# Designing a nanobody against a bacterial triple tyrosine motif-containing protein

The target is a bacterial triple tyrosine motif-containing protein, possibly just one domain of it.

Target sequence: QDDVSISKAKLEKVEVSYNGNVITNGEIGVEKNYVIKGYGNSENGVLYQFWVKDLSTNSWTMIRDYGETNSFNYTPTKAGKYLIGIHVKDKYSKENLDDFIYENYDVSISKAKLEKVEVSYNGNV

Starting nanobody, numbered sequentially rather than by an antibody scheme: QVQLVESGGGLAKPGGSLRLSCVATGTIPNILDMGWYRQAPGKDRELVAEIIYRGIINYADSVKGRFTISRDDAKNAVYLQMSDLKSEDTAVYYCNILRLPGDSSSNDLEYYWGQGTRVTVSS

The predicted pose of the binder on its target:
């Protein structure tokens, strides 16, 4: 009876990368573009939903609602401690959520941003 | 309608201990966070400790090493063991559970708050 009506997605891992290199030390920078990528499996296809939690304010933000694309370009705007993660579900699931993974990230102010501003002031009038 | 029921507050002396309990009156599906906040007189409510989804635990700096949060999923409960209490721990402590709504058309996270349990630490 119930064997064909229930299919649940499974999330194997989540990676955050910068310029093609996976971040392994949990450290990312403000105003840098990262790719958040999920690796899910499901019988009928996987939908991916992207979330960030700001641990200093204890607030959750959905940065992209469910869609078939397993990656999202994310540019942090505020320094602090965060969780970054993905919710998944099977395309035909009636549930809001089948599986999820979150990871800790420390977001810091980028010195490259400061150097960029200084070059603009000093170089080209 | 699910409610959160806190207990375990009271009067303690500096250096003492208390154990706060929070029990939900029913099932809360799709929990993202569960934890404890506190509000001292004249101050904003602040996070004390929380358990995030698969047991990722976050503590306020002021309580690290003194307080321990834990959960019992069979009882729909979350606990706060408070040790080495200080006068600055005096506050009303609130249990909080945050969930993702059960249907995909919902646009808000759902917050559940208890009514609070008072902790007073004084000589």
């Amino acid at each position: 009876q119930d064997d064909v009506s229930i299919s649940k997605a499974k999330l194997e891992k989540v990676e955050v990368s910068y310029n093609g290199n996976v971040i392994t030390n949990g450290e990312i920078g403000v105003e840098k573009n990262y790719v958040i990528k999920g690796y899910g499996n499901s019988e009928n296809g996987v939908l991916y939903q992207f979330w960030v939690k700001d641990l200093s304010t204890n607030s959750w933000t959905m940065i992209r609602d469910y869609g078939e694309t397993n990656s999202f370009n994310y540019t942090p705007t505020k320094a602090g401690k965060y969780l970054i993660g993905i919710h998944v579900k099977d395309k035909y699931s009636k549930e809001n959520l089948d599986d999820f993974i979150y990871e800790n990230y420390d977001v810091s102010i980028s010195k490259a941003k400061l150097e960029k501003v200084e070059v603009s002031y000093n170089g080209n009038v | 309608q699910v409610q959160l029921v806190e207990s375990g507050g009271g009067l303690a002396k500096p250096g003492g201990s208390l154990r706060l309990s929070c029990v939900a009156t029913g099932t809360i599906p799709n929990i993202l966070d569960m934890g404890w906040y506190r509000q001292a007189p004249g101050k904003d409510r602040e996070l004390v400790a929380e358990i995030i989804y698969r047991g990722i635990i976050n503590y306020a700096d002021s309580v690290k090493g003194r307080f321990t949060i834990s959960r019992d999923d069979a009882k729909n409960a979350v606990y706060l063991q408070m040790s080495d209490l200080k006068s600055e721990d005096t506050a009303v402590y609130y249990c909080n559970i945050l969930r993702l709504p059960g249907d995909s058309s919902s646009n808000d996270l759902e917050y559940y708050w208890g009514q609070g349990t008072r902790v007073t630490v004084s000589s």

Every structure and outcome here is a computational prediction, and none has been measured in an experiment.

## p.Leu32Tyr

The starting binder has no reliable pose, so its CDR1 residue Leu32 has no known partners. Does a larger, aromatic side chain help?

The mutation is predicted to be damaging, and the starting design remains the current lead. The pose stays uncertain, leaving no contacts to explain why.

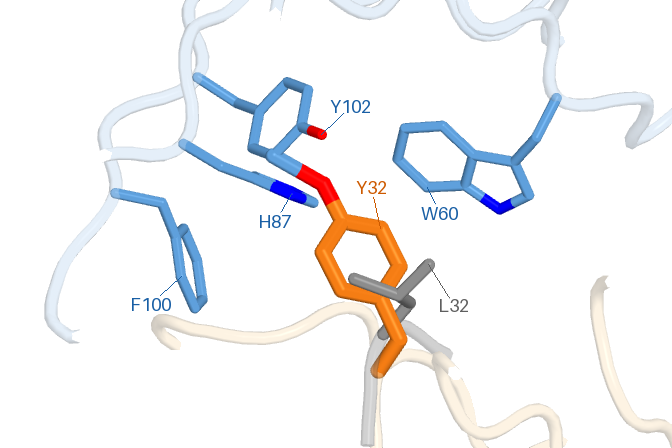
Close-up of p.Leu32Tyr, with the old side chain in gray, the new one in orange and target Trp60, His87, Phe100 and Tyr102 in blue. Throughout, dashed lines are the polar contacts of just the one model drawn; a bond that most other predictions lack is treated as absent in the text.

## p.Asn58Glu

Binder Asn58, in CDR2, likewise has no assignable contacts. What does a negative charge do here?

Predicted binding is essentially unchanged. The candidate still lacks a settled pose and is set aside.

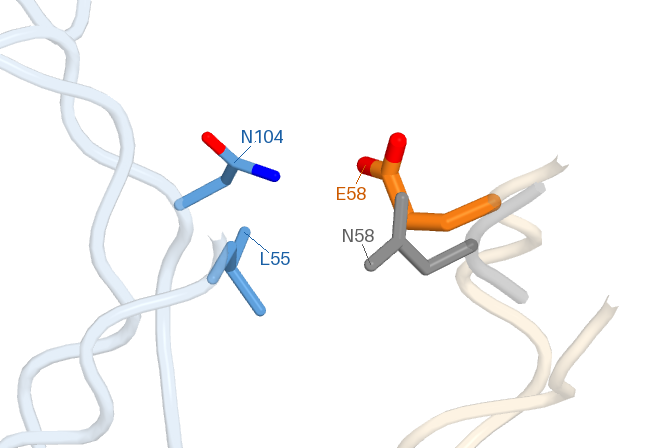
Close-up of p.Asn58Glu with target Leu55 and Asn104.

## p.Ser106Thr

In CDR3, binder Ser106 cannot yet be placed against the target. Does adding a methyl group beside its hydroxyl matter?

Threonine is predicted to be tolerated, with no gain. The pose is unresolved, and serine stays.

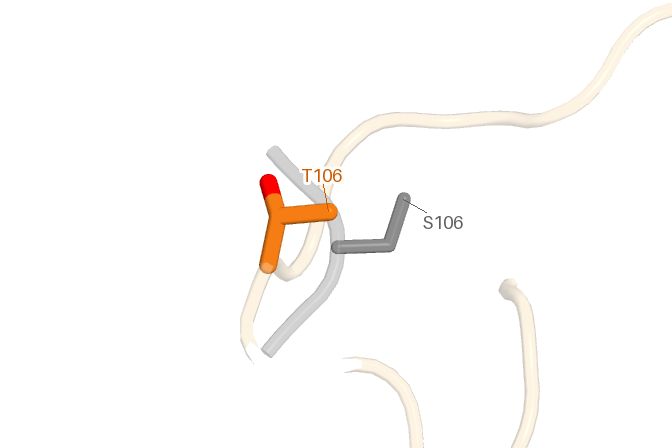
Close-up of p.Ser106Thr, with no target residue near enough to draw.

## p.Asn30His

Binder Asn30, in CDR1, also has no established partner. What happens when its amide becomes an imidazole ring?

This candidate is predicted to bind more tightly and becomes the current lead. A defined pose emerges, in which His30 hydrogen-bonds to target Glu95 and rests against Glu95 and Leu97. The ring probably suits this loop because it offers both a hydrogen-bond donor and a flat packing surface.

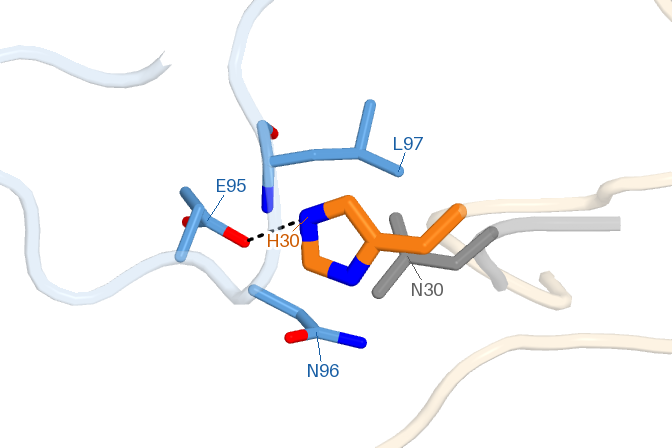
Close-up of p.Asn30His with target Glu95, Asn96 and Leu97.

## p.Ser104Pro

In the current lead, CDR3 residue Ser104 makes no consistent contact with the target. Can proline take its place?

The model predicts weaker binding, and the pose becomes unreliable. Proline restricts the backbone and removes its NH group, so it may disturb the loop's shape even from a position off the interface.

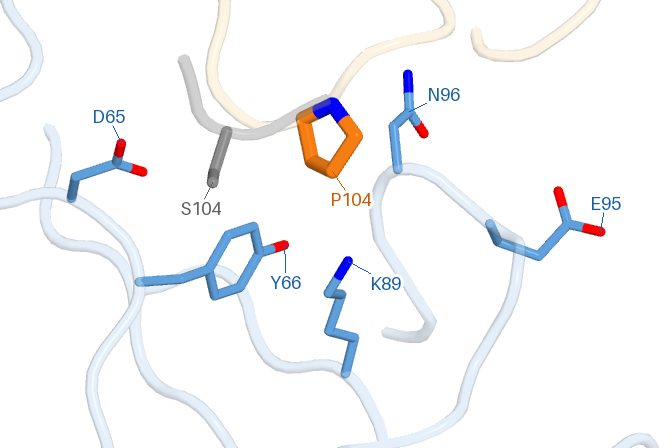
Close-up of p.Ser104Pro with target Asp65, Tyr66, Lys89, Glu95 and Asn96.

## p.Pro101Ser

The backbone of binder Pro101, in CDR3, hydrogen-bonds to target Asn96. Will a more flexible serine serve?

The swap is predicted to be damaging, and no dependable pose remains. Serine could make the same backbone bond, which suggests that the proline ring helps hold it in position.

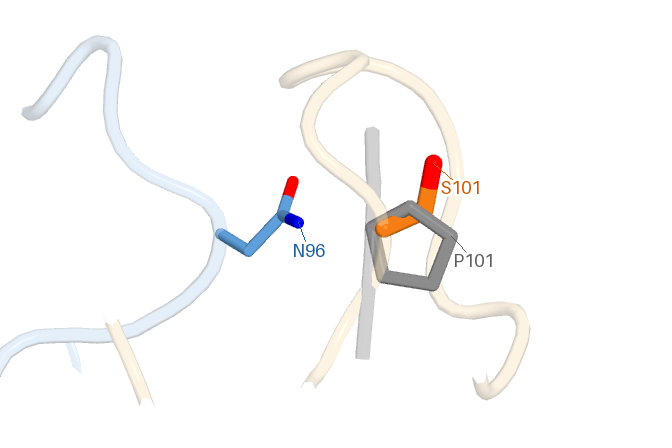
Close-up of p.Pro101Ser with target Asn96.

## p.Gly102Ala

Next along CDR3, binder Gly102 only grazes target Asn96. What does a single methyl group do?

The alanine candidate is predicted to bind worse and has no clear pose. The loop may need backbone angles that glycine adopts more easily than other residues.

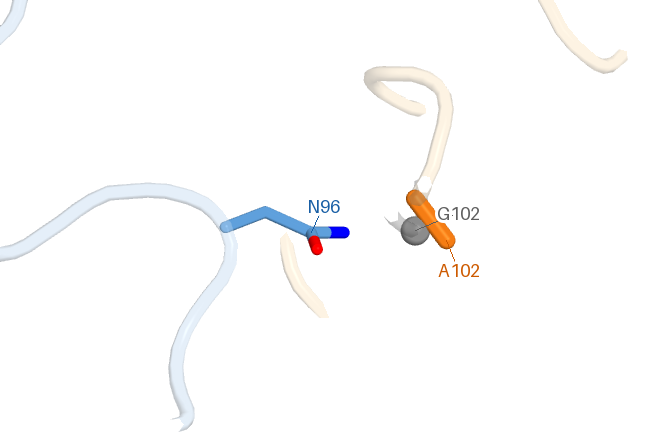
Close-up of p.Gly102Ala with target Asn96.

## p.Gly102Arg

How does a long, positive side chain fare in place of that same glycine, with its light touch on target Asn96?

Arginine is also predicted to be damaging, so glycine stays. In a shifted pose, Arg102 forms a salt bridge with target Glu95, binder Leu32 and Tyr53 gain packing on target Tyr102, and Tyr53 also meets target Ile101. However, binder His30 loses its hydrogen bond to Glu95, and binder Arg54 loses its bond to the backbone of target Phe100. The new salt bridge apparently cannot repay the cost of giving up glycine and rearranging the interface.

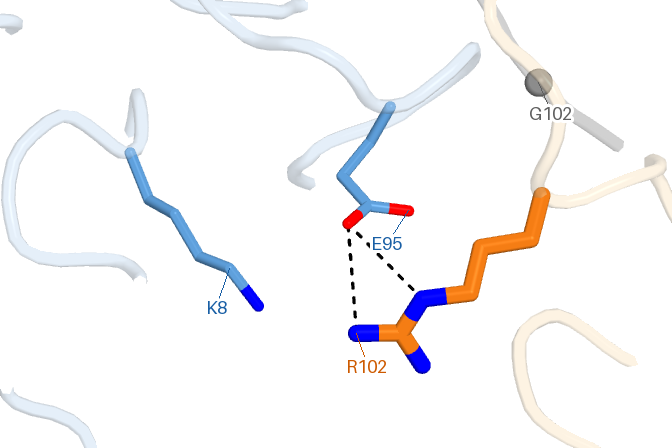
Close-up of p.Gly102Arg, the old binder laid onto the new pose, with target Lys8 and Glu95.

## p.His30Tyr

Binder His30 hydrogen-bonds to target Glu95 and packs against Glu95 and Leu97. How does a different polar ring compare?

Tyrosine is predicted to be tolerated without improving binding, so the current lead keeps histidine. Tyr30 retains the Glu95 bond, adds one to the backbone of target Asn96, and lies against Asn96 and Leu97. Binder Tyr53 also gains a bond to the backbone of target Phe100 and packing on target Ile101 and Tyr102. These extras bring no net benefit, and what probably counts is the chemistry both rings share.

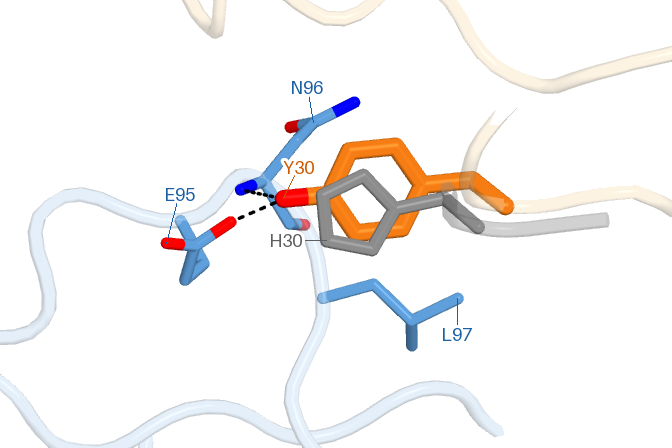
Close-up of p.His30Tyr with target Glu95, Asn96 and Leu97.

## p.Tyr53Glu

Binder Tyr53, in CDR2, leans on target Phe100. What if an acid replaces the ring?

Binding is predicted to be weaker, and the pose is no longer trustworthy. A carboxylate is probably a poor neighbour for phenylalanine, which offers nothing to balance its charge.

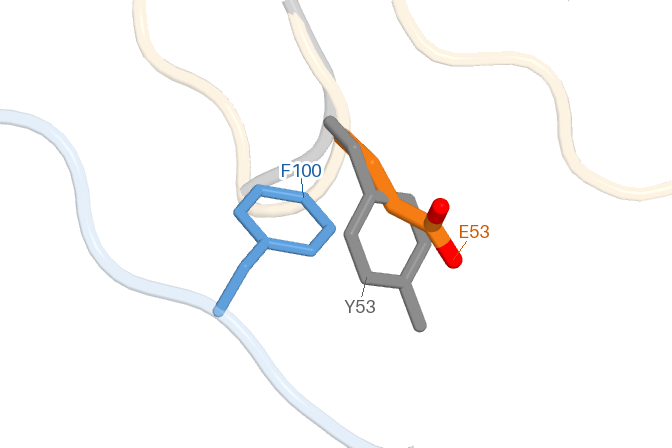
Close-up of p.Tyr53Glu with target Phe100.

## p.Ile52Leu

Binder Ile52, also in CDR2, packs against target Lys53 and Leu83. Is its isomer leucine interchangeable with it?

The candidate is predicted to bind far worse, with no convincing pose. Size and hydrophobicity are preserved, so shape is the likely cause: isoleucine branches closer to the backbone, which affects both packing and local conformation.

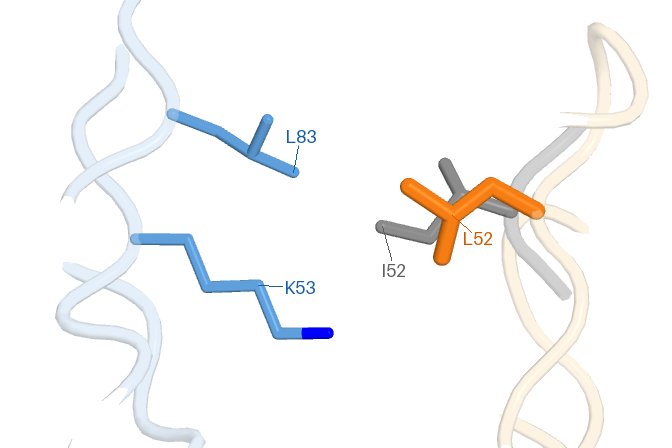
Close-up of p.Ile52Leu with target Lys53 and Leu83.

## p.Tyr53Gly

Return to binder Tyr53 and its contact with target Phe100. What follows from removing the side chain altogether?

The mutation is predicted to be strongly advantageous, and this candidate becomes the current lead. Gly53 only brushes target Phe100 and Tyr102, but its neighbours gain. Binder Glu50 hydrogen-bonds to target Asn58, binder Ile52 reaches target Tyr102, and binder Arg54 packs against Phe100. Glycine may let CDR2 settle closer than either bulky tyrosine or charged glutamate allows.

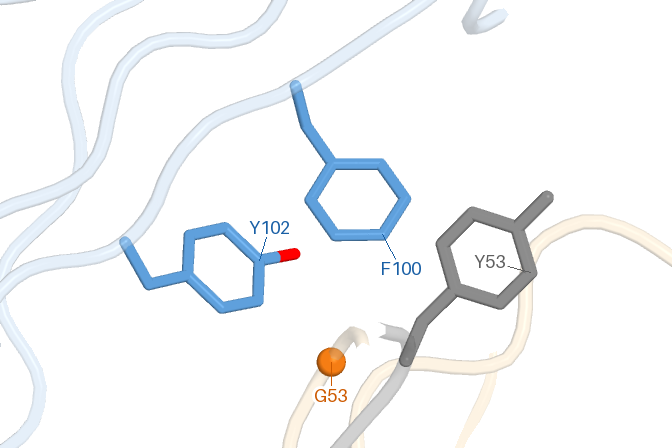
Close-up of p.Tyr53Gly with target Phe100 and Tyr102.

## p.Leu100Ala

In the current lead, CDR3 residue Leu100 sits against target Trp51. What does trimming it to alanine do?

The prediction is for much weaker binding. Ala100 touches target Leu97 instead, and other contacts shift. Binder His30 gains a bond to the Leu97 backbone, binder Leu98 meets target Trp60, and binder Leu32 moves from Trp60 to target His87. The contacts of binder Glu50 with target Asn58 and of binder Ile52 with target Tyr102 disappear. Leucine's packing on Trp51 seems to steady the whole arrangement.

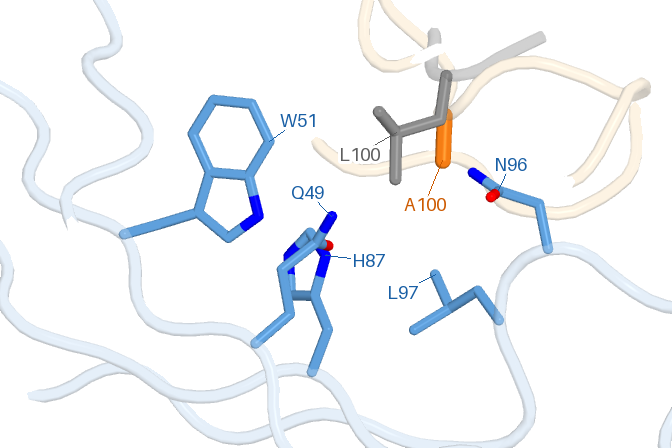
Close-up of p.Leu100Ala with target Gln49, Trp51, His87, Asn96 and Leu97.

## p.Leu100Asn

Asparagine is close to leucine in shape, but polar. Can it stand in for binder Leu100 against target Trp51?

It too is predicted to be severely damaging, and the pose is lost. Together with alanine, this suggests that the site needs both bulk and a nonpolar surface.

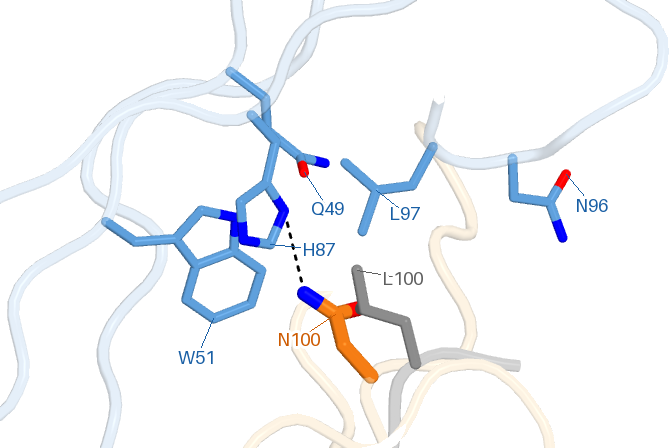
Close-up of p.Leu100Asn with target Gln49, Trp51, His87, Asn96 and Leu97.

## p.Glu50Arg

Binder Glu50, in CDR2, forms a salt bridge with target Lys53 and a hydrogen bond with target Asn58. What does reversing its charge do?

This candidate is predicted to bind much more weakly and has no reliable pose, so glutamate stays. Arginine would remove the salt bridge and put a positive charge beside the lysine, probably causing repulsion.

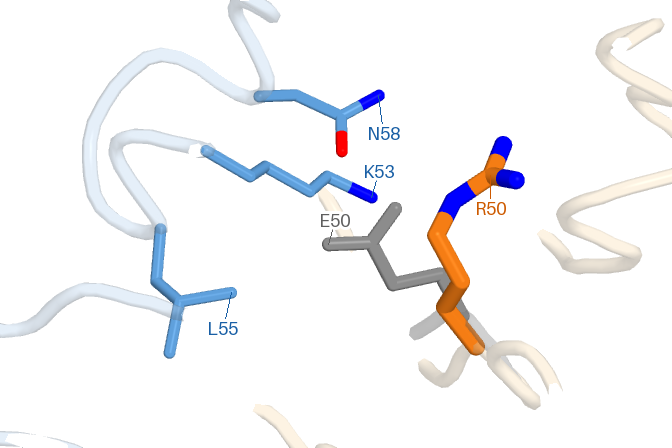
Close-up of p.Glu50Arg with target Lys53, Leu55 and Asn58.

## What this target wants from a binder

The best design is p.Asn30His + p.Tyr53Gly, which has a confidently modelled interface and is predicted to bind far better than the starting nanobody.

Final sequence: QVQLVESGGGLAKPGGSLRLSCVATGTIPHILDMGWYRQAPGKDRELVAEIIGRGIINYADSVKGRFTISRDDAKNAVYLQMSDLKSEDTAVYYCNILRLPGDSSSNDLEYYWGQGTRVTVSS

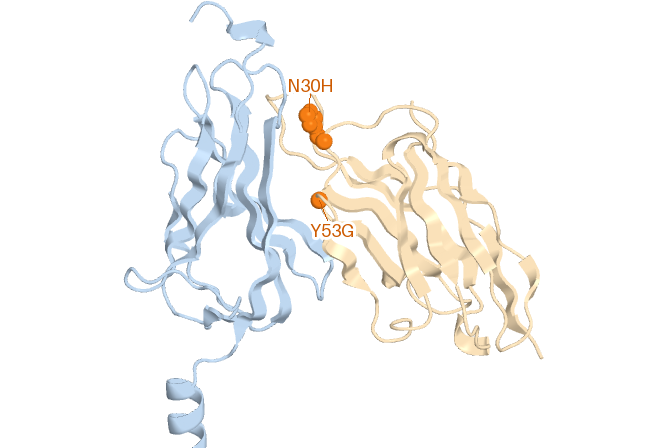
The final complex, with the target in pale blue, the binder in pale orange and the side chains changed by p.Asn30His + p.Tyr53Gly as orange spheres.

The predictions favor nonpolar side chains of the right shape on the target's strands. Binder Leu100 covers target Trp51, and binder Ile52 fits among target Lys53, Trp60, Leu83 and Tyr102, with glycine preferred next door at binder position 53. Binder Leu32, Ile56 and Leu109 extend this packing.

They also favor complementary charge. Binder Glu50 and Asp33 pair with target Lys53, and binder Arg54 with target Asp99, though only Glu50 was tested. Framework Tyr37 and Leu47 join Glu50 around target Asn58.

At the target loop from Glu95 to Leu97, the preference is for a hydrogen-bonding ring at binder position 30, either histidine or tyrosine. Binder Pro101 and Ser106 reach target Asn96 through backbone hydrogen bonds, while binder Asn107 bonds to target Gln49 and Asp65.

The predictions argue against shrinking binder Leu100 or making it polar, swapping Ile52 for leucine, and placing a positive charge at position 50 or an acid at 53. They also disfavor replacing Pro101 or Gly102, or adding proline at 104. Here, extra contacts alone do not ensure tighter predicted binding, and removing a side chain can help its neighbours fit.